Any antibody against this site had to solve two chemical problems at once: burying greasy side chains on neighbouring strands and helices, and satisfying the polar groups around them as water was displaced. The target was a DUF4440 domain-containing protein from Pseudomonas, and the binder was an antibody Fv. All structures and binding outcomes here came from computation, and none was measured.

Target sequence: MQSGEPQQVAALYSDDAILLPTLSSKPRLTAESRIDYFKGFLSKQPSGVLNTYHVTQGCNMVNLSGLYTFTFARTGEKVPARYSFTYRLDAGHWLIHSHHSSLLPGS

Starting heavy and light chains: VH: EVQLQQSGADLVKPGASVKLSCTASGFSFILLTMHWVKQRPEQGLEWIGRIFSLSGRTKYDPKFQGKATITTDTSSNTAYLQLSSLTSEDTAVYYCASSFSLGFIYEYYWGQGTSVTVSS VL: DIQMTQSPASLSASVGETVTITCRASGNIYNFLAWYQQKQGKSPQLLVYSASFREDGVPSRFSGSGSGTQYSLKINSLQPEDFGSYYCQHHLFNPLTFGGGTKLEIK

A model of the two together, with the target as the first chain:
């Protein structure tokens, strides 16, 4: 069964994580909703490049913010975006608690 | 760009243990997945396992369960591979490699390799 | 866990020929497949990632293709420097598994 890849990507997120994805208007606030998003996302055969990054580390949180670009092999589409990841220490494990991704403003 | 520097060659006796190191620079270590790969002389590449530096979670190929232990030290940006109960089958070059924690972002870098020779 | 089956194990060819190396995954890997070249005594060098994206600096005579469980690396008009070993690799954060390798030798 090949349902594992979307679930494995979603497992990087905490159970109460907030995913605000670039390519969907729907916030993904549950594991099920995040898995559903990644099923669609992975089906487009994405490849991502971190263009820039900035790391801020607190006691129980790490923020990674910057620019990344997705290219989808199925369509050839490139999606340059801004991102912000907030990782939180949950019961001895660092997981993504918040992920915001938005299109770069019009060129 | 991530750069991975591995520890030097080891000559060890059967039955002993060895601990190899791989120090990362050029990117935030806690965001890297660190992999270890074995290559015996004239043989292919065998994935041993990986550790998510951020969470400390590991996964191993079943062949290396009980043989290999992967750890990290985030204060020194270093991943380790410990090999126990060494035999001649453990004679190989061991590579570390890094990737970004999200698998669909392809930032893959390799260390130079560490040669381990097990002989009496 | 995903198993990678690579063929052929060895291949003899002349400079100027075109060769194709194939890799089969035991389940859908959503184009998370890389191709590496390894020269004797050196670390593996990335050629292609995400099934079809060439790494910077890799000559255009290398091309990757495929989807689902079936992937190929094609090398057009072989050059003397192209001889060596080639490996496919599944590269999602699950086990990074390698194909058994293909030794490409000069005829």
């Amino acid at each position: 069964m090949q349902s594992g890849e979307p679930q494995q990507v979603a497992a990087l997120y905490s159970d109460d994580a907030i995913l605000l994805p670039t390519l969907s208007s729907k916030p993904r606030l549950t594991a099920e909703s995040r898995i559903d998003y990644f099923k669609g996302f992975l089906s487009k055969q994405p490849s991502g490049v971190l263009n820039t990054y900035h790391v801020t580390q607190g006691c129980n949180m790490v923020n990674l913010s910057g620019l990344y670009t997705f290219t989808f092999a199925r369509t050839g589409e490139k999606v340059p975006a801004r991102y912000s990841f907030t990782y939180r220490l949950d019961a001895g494990h660092w997981l993504i608690h918040s992920h915001h991704s938005s299109l770069l403003p019009g060129s | 760009e991530v750069q991975l520097q591995q520890s030097g060659a080891d000559l060890v006796k059967p039955g002993a243990s060895v601990k190899l190191s791989c120090t990362a620079s050029g990117f935030s270590f806690i965001l890297l997945t660190m992999h270890w790969v074995k290559q015996r002389p004239e043989q292919g590449l065998e994935w041993i396992g990986r550790i998510f530096s951020l969470s400390g979670r590991t996964k191993y190929d079943p062949k290396f369960q009980g043989k290999a232990t992967i750890t990290t030290d985030t204060s020194s940006n270093t991943a380790y591979l410990q090999l126990s109960s060494l035999t001649s089958e453990d004679t190989a070059v061991y590579y570390c490699a890094s990737s970004f924690s999200l698998g669909f972002i392809y930032e893959y870098y390799w260390g130079q390799g560490t040669s381990v020779t097990v002989s009496s | 866990d995903i198993q990678m089956t690579q063929s052929p194990a060895s291949l003899s060819a002349s400079v100027g020929e075109t060769v194709t190396i194939t890799c089969r995954a035991s389940g859908n890997i959503y184009n998370f497949l890389a191709w590496y070249q390894q020269k004797q005594g050196k670390s593996p060098q990335l050629l292609v990632y995400s099934a079809s994206f060439r790494e910077d600096g890799v000559p255009s005579r290398f091309s990757g293709s495929g989807s689902g469980t079936q992937y190929s690396l094609k090398i057009n008009s072989l050059q003397p420097e192209d001889f060596g070993s080639y490996y496919c690799q599944h590269h999602l954060f699950n086990p990074l598994t390698f194909g058994g390798g293909t030794k490409l030798e000069i005829k």

Numbering runs sequentially along each chain. Binder residues are always marked heavy or light, and unmarked residues belong to the target. Each design was built on the best one so far, called the parent.

At the start, heavy CDR-H3 lay against a largely hydrophobic surface that included F41, L50, L64, F70 and F85. Heavy CDR-H1 reached Y53, and CDR-H2 reached H93 and W94. The light chain met Q45, S47 and the stretch from E5 to L12.

Taken together, heavy S55Y + I105W + E107D with light S52H appeared to disfavor predicted binding. Heavy I105 had rested on G48, L50 and Y68, while the other three positions only grazed the target. Tryptophan may have been too bulky against that strand, but the variant had no reliable pose in which to check.

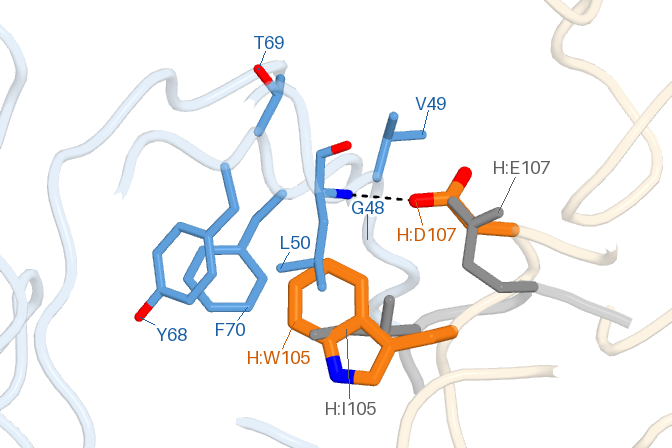
Heavy I105W + E107D near G48, V49, L50 and Y68, with old side chains gray, new ones orange and target residues blue. Only one of the repeated predictions is pictured each time, with dashes for its possible hydrogen bonds; the description keeps to bonds found in a majority of the models.

Heavy S28T + I30Y + L102F with light S50G yielded a binder predicted to grip less firmly than the parent. Heavy L102 had touched F85, and light S50 had hydrogen-bonded to S47. Crowding by phenylalanine and loss of the serine hydroxyl were both plausible costs, though the new complex was too uncertain to tell.

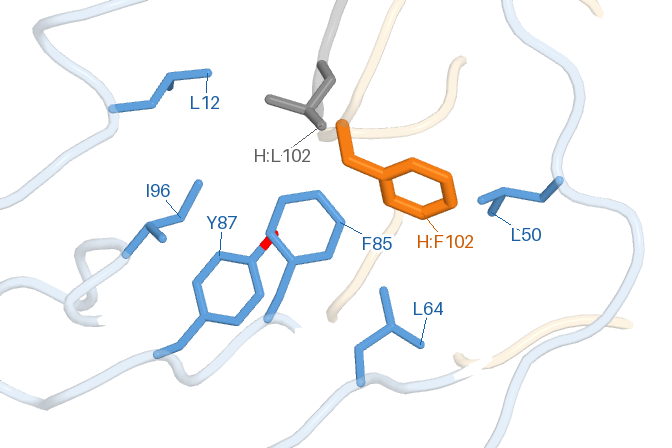
Heavy L102F, overlaid on the parent's pose, near L50, L64 and F85.

The variant with heavy L54V + F104K + E107V and light G27L was a weaker predicted binder. Heavy L54 had leaned on W94, and heavy F104 on F41 and F70. No trustworthy pose emerged, but lysine was a natural suspect, since burying a charge among aromatic rings is usually expensive.

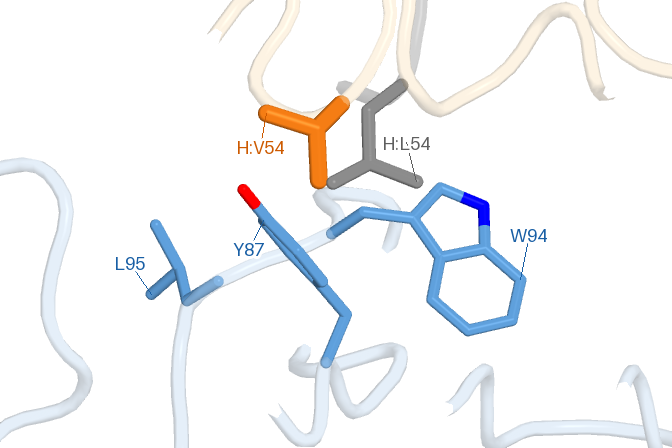
Heavy L54V near Y87, W94 and L95.

As a set, heavy L102I with light F32I + H91N appeared to favor predicted binding, and this design became the parent. Where leucine had reached only F85, heavy I102 also met L50 and L64, suggesting that its branching fitted the strand surface better. Light residue 32 traded L42 for E5, and light residue 91 made no lasting contact in either form. The credit could not be divided among the three.

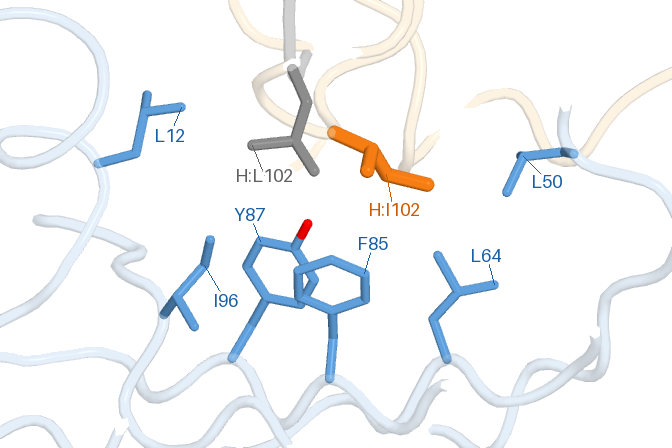
Heavy L102I among L50, L64, F85 and Y87.

Heavy F27D + Y106W yielded a binder expected to grip about as firmly as the parent, which was kept. Heavy residue 27 gave up L50 and Y53, but heavy W106 lay against S47 and hydrogen-bonded to the P46 backbone, which tyrosine had only brushed. Heavy S28 and F100 picked up Y53, and heavy F104 gained a backbone hydrogen bond with G48. Gains and losses may have cancelled.

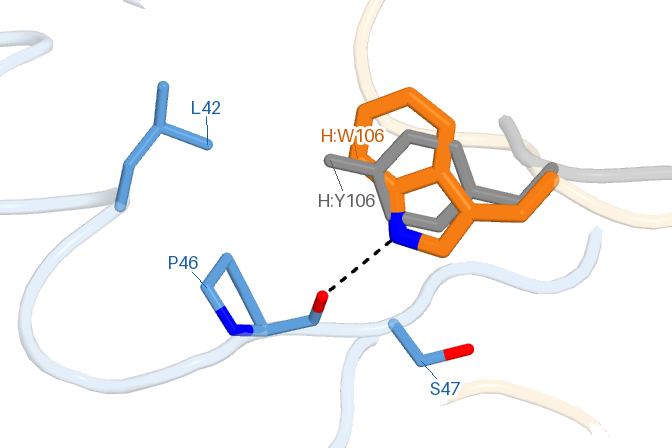
Heavy Y106W beside L42, P46 and S47.

The variant with heavy F104T + I105F and light Y30W + I32N was a far weaker predicted binder, with no dependable pose. In the parent, heavy F104 had contacted F41, Y68 and F70, heavy I105 had covered G48, and both light residues had touched E5. Threonine could hardly fill the space of a phenyl ring, although any of the mutations might have contributed.

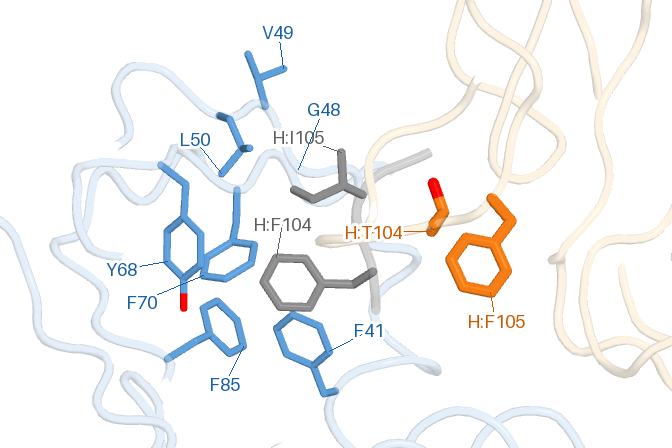
Heavy F104T + I105F, overlaid on the parent's pose, near F41, G48, Y68 and F70.

Taken on its own, light F93N appeared to disfavor predicted binding. This CDR-L3 phenylalanine had covered the helical residues V9 and L12, and without it the complex could not be placed with confidence. Here the loss belonged to one mutation, and the likely reason was that a small polar amide made a poor partner for two aliphatic side chains.

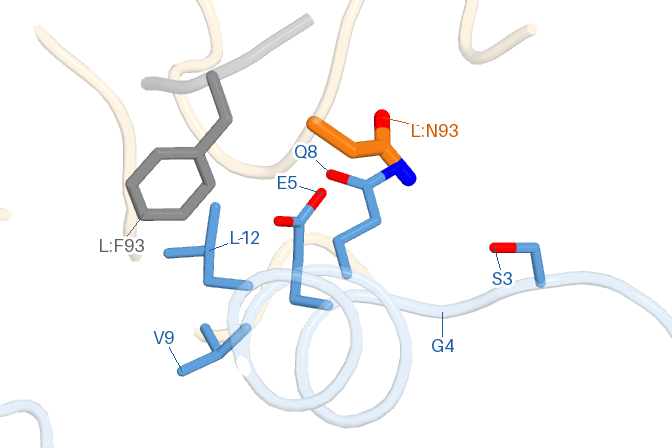
Light F93N, overlaid on the parent's pose, near Q8, V9 and L12.

Heavy F27R with light I29V + S50N yielded a binder modelled to hold less firmly. The mutations put a charge where a ring had met L50 and Y53, and replaced the serine bonded to S47. Since aspartate had been tolerated at heavy 27 in another combination, losing the ring was not a sufficient explanation, and the uncertain pose offered no other.

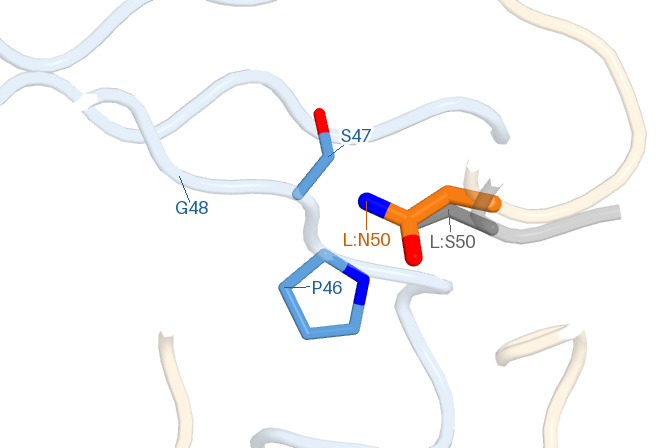
Light S50N near P46, S47 and G48.

The heavy L54A variant was a roughly equivalent predicted binder and was not carried forward. Alanine kept W94 but lost V62. Heavy S55 also left W94, and hydrogen bonds from heavy R57 to the G92 backbone and from light N31 to Q45 disappeared. Apparently neither these contacts nor the bulk of leucine added much overall.

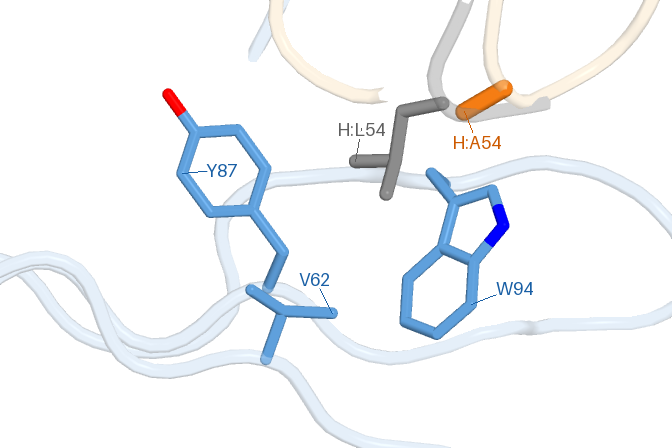
Heavy L54A near V62, Y87 and W94.

In combination, heavy S55D with light N28Y + S52T appeared neutral for predicted binding, so the parent stayed. Heavy residue 55 still touched W94, and the two light residues still only skimmed E5 and A73. The bond between light N31 and Q45 was again lost at no evident cost. These positions behaved like a tolerant rim.

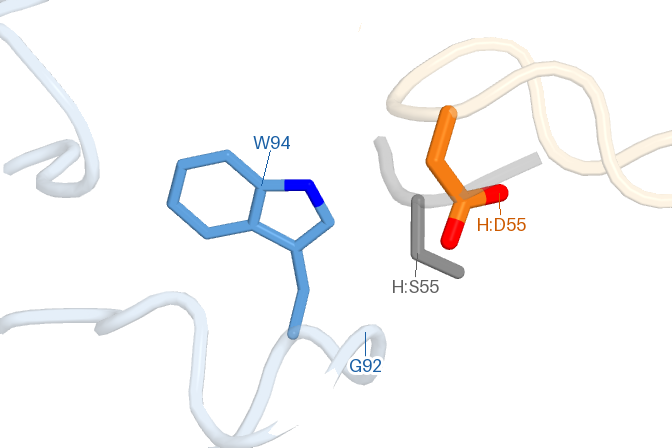
Heavy S55D beside G92 and W94.

Heavy F27L + S55W + G103Y + F104Q yielded a binder predicted to grip far less firmly, and no credible pose was found. Tyrosine added a large ring where glycine had sat close to L12, while glutamine brought a polar group to F41, Y68 and F70. Every replacement of heavy F104 had now accompanied a loss, which suggested a need for the ring, though none was tested alone.

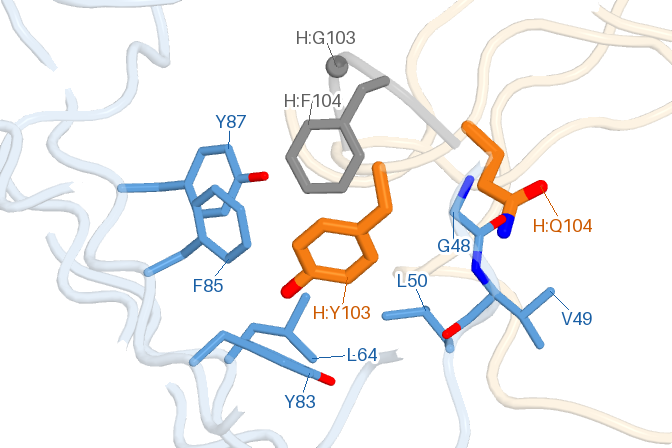
Heavy F104Q + G103Y, overlaid on the parent's pose, near L50, L64, F85 and Y87.

The variant with heavy L54S + G103P and light N31Y + N91Y was a stronger predicted binder and became the parent. Heavy P103 nestled against L12, Y13, F85 and I96, where glycine had scarcely reached L12. Proline plausibly filled a small hollow while stiffening the loop, though its share of the gain was not isolated. Heavy S54 kept W94, light Y31 touched Q45 without the former hydrogen bond, and light Y91 made no persistent contact. Nearby, heavy F104 gained F38 and heavy L31 gained Y87, while a few peripheral contacts lapsed.

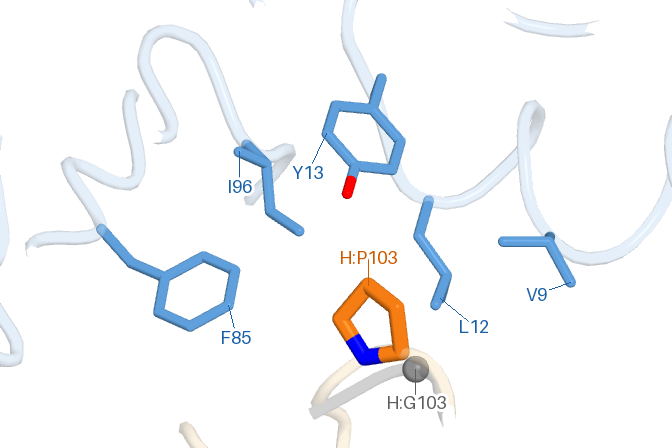
Heavy G103P among L12, Y13, F85 and I96.

By itself, light I32Y appeared to favor predicted binding, and it was carried forward. Isoleucine had by now been only just in reach of L42, whereas tyrosine lay against Q45 and hydrogen-bonded to the P46 backbone. Its hydroxyl offered something that the original phenylalanine had also lacked. The binder settled differently as well, bringing light Y31 onto A73 and light Y49 from S47 to V49, so the benefit may have extended beyond one bond.

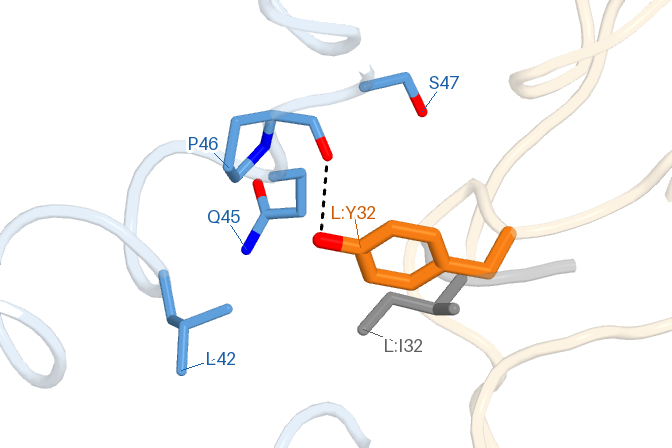
Light I32Y beside L42, Q45, P46 and S47.

Heavy S101L with light Y91N yielded a binder expected to grip more firmly, which became the parent. Heavy residue 101 kept its backbone hydrogen bond to Y87, and light residue 91, back to asparagine, lost a faint touch on S47. The contacts did not explain this improvement.

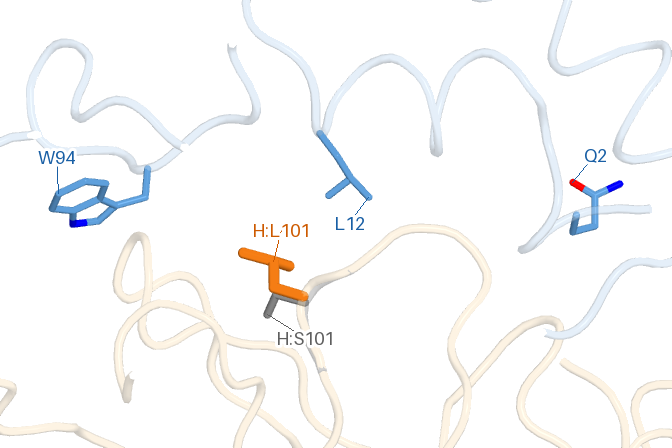
Heavy S101L near Q2, L12 and W94.

The variant with heavy P103V + Y106F and light S50A was a weaker predicted binder. Heavy V103 touched V9 in place of the patch formed by L12, Y13, F85 and I96. The other two mutations each removed a hydroxyl near S47: heavy residue 106 loosened its contact, and light residue 50 lost its hydrogen bond. A new bond from heavy R57 to H93 evidently did not compensate.

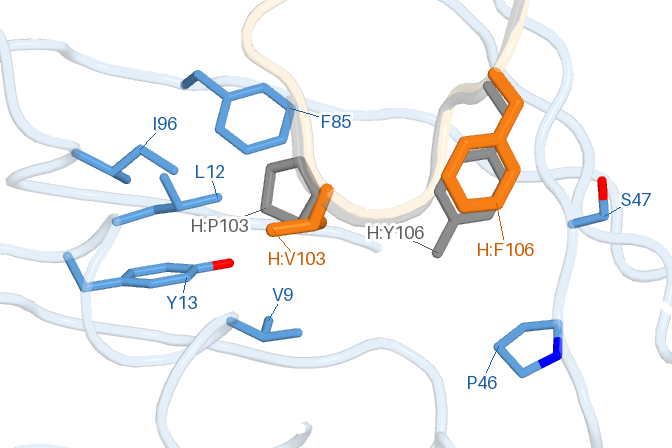
Heavy P103V + Y106F near L12, Y13, S47, F85 and I96.

Taken together, heavy I30L + S55N with light L92R appeared neutral for predicted binding and were not kept. Heavy residue 30 stayed on W94, heavy N55 added a hydrogen bond to H93, and light residue 92 moved from S3 to G4. An exposed hydrogen bond often gains little, because it merely replaces one to water.

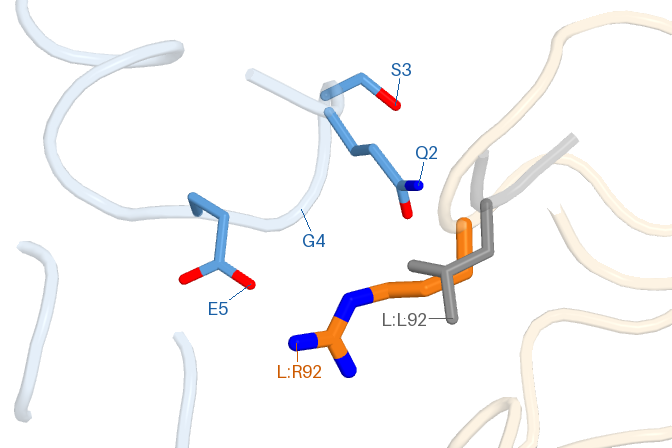
Light L92R near Q2, S3, G4 and E5.

Light Y30G + L92R yielded a binder predicted to hold less firmly than the parent. Glycine nearly abandoned Q45, and arginine only grazed Q2 and G4, although other residues gained contacts with M1, Q2 and A73. Because light L92R had just been tolerated in different company, loss of the light Y30 ring was the likelier cause.

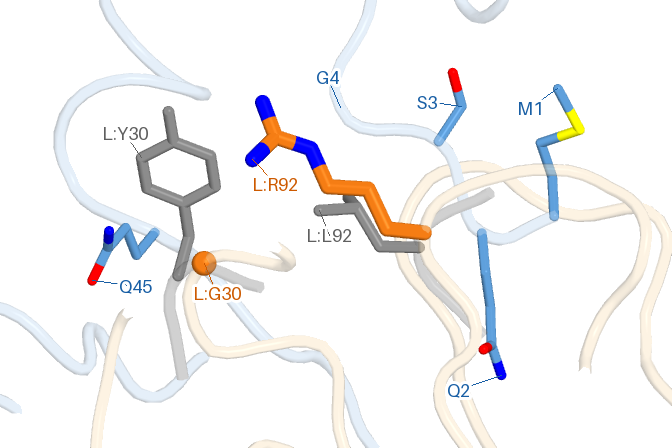
Light L92R + Y30G near Q2, S3, G4 and Q45.

The best design overall carried heavy L54S + S101L + L102I + G103P and light N31Y + F32Y + H91N. It was predicted to bind far better than the start, with a confidently modelled interface.

Final heavy and light chains: VH: EVQLQQSGADLVKPGASVKLSCTASGFSFILLTMHWVKQRPEQGLEWIGRIFSSSGRTKYDPKFQGKATITTDTSSNTAYLQLSSLTSEDTAVYYCASSFLIPFIYEYYWGQGTSVTVSS VL: DIQMTQSPASLSASVGETVTITCRASGNIYYYLAWYQQKQGKSPQLLVYSASFREDGVPSRFSGSGSGTQYSLKINSLQPEDFGSYYCQHNLFNPLTFGGGTKLEIK

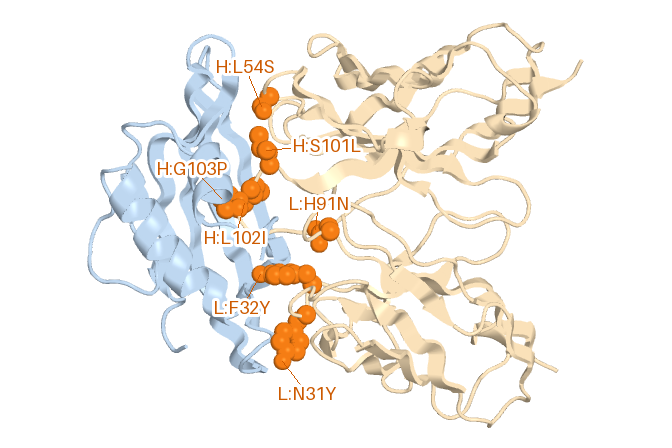
The final complex, with the target pale blue, the binder pale orange and side chains that differ from the start as orange spheres.

The predictions favored a hydrophobic, closely fitted CDR-H3 at the centre of this site. That meant isoleucine at heavy 102 against L50, L64 and F85, proline at heavy 103 against L12, Y13, F85 and I96, and phenylalanine at heavy 104 among F38, F41, L42 and F70. Backbone hydrogen bonds from heavy 101 to Y87 and heavy 104 to G48 accompanied this core.

Along the target's Q45 to S47 stretch, they favored rings and hydroxyls: tyrosines at light 30, 31 and 32 and heavy 106, and serine at light 50. Light Y32 had the cleanest support, having been tested alone. Light F93 also mattered when tested, although it was not a steady contact in the final pose.

Heavy 54 and 55 accepted several small side chains, and extra polar contacts there brought no clear gain. The changes to avoid, judged mostly from grouped mutations, were polar or charged residues at heavy 104, aromatic bulk at heavy 102, 103 or 105, and replacement of light Y30 or S50.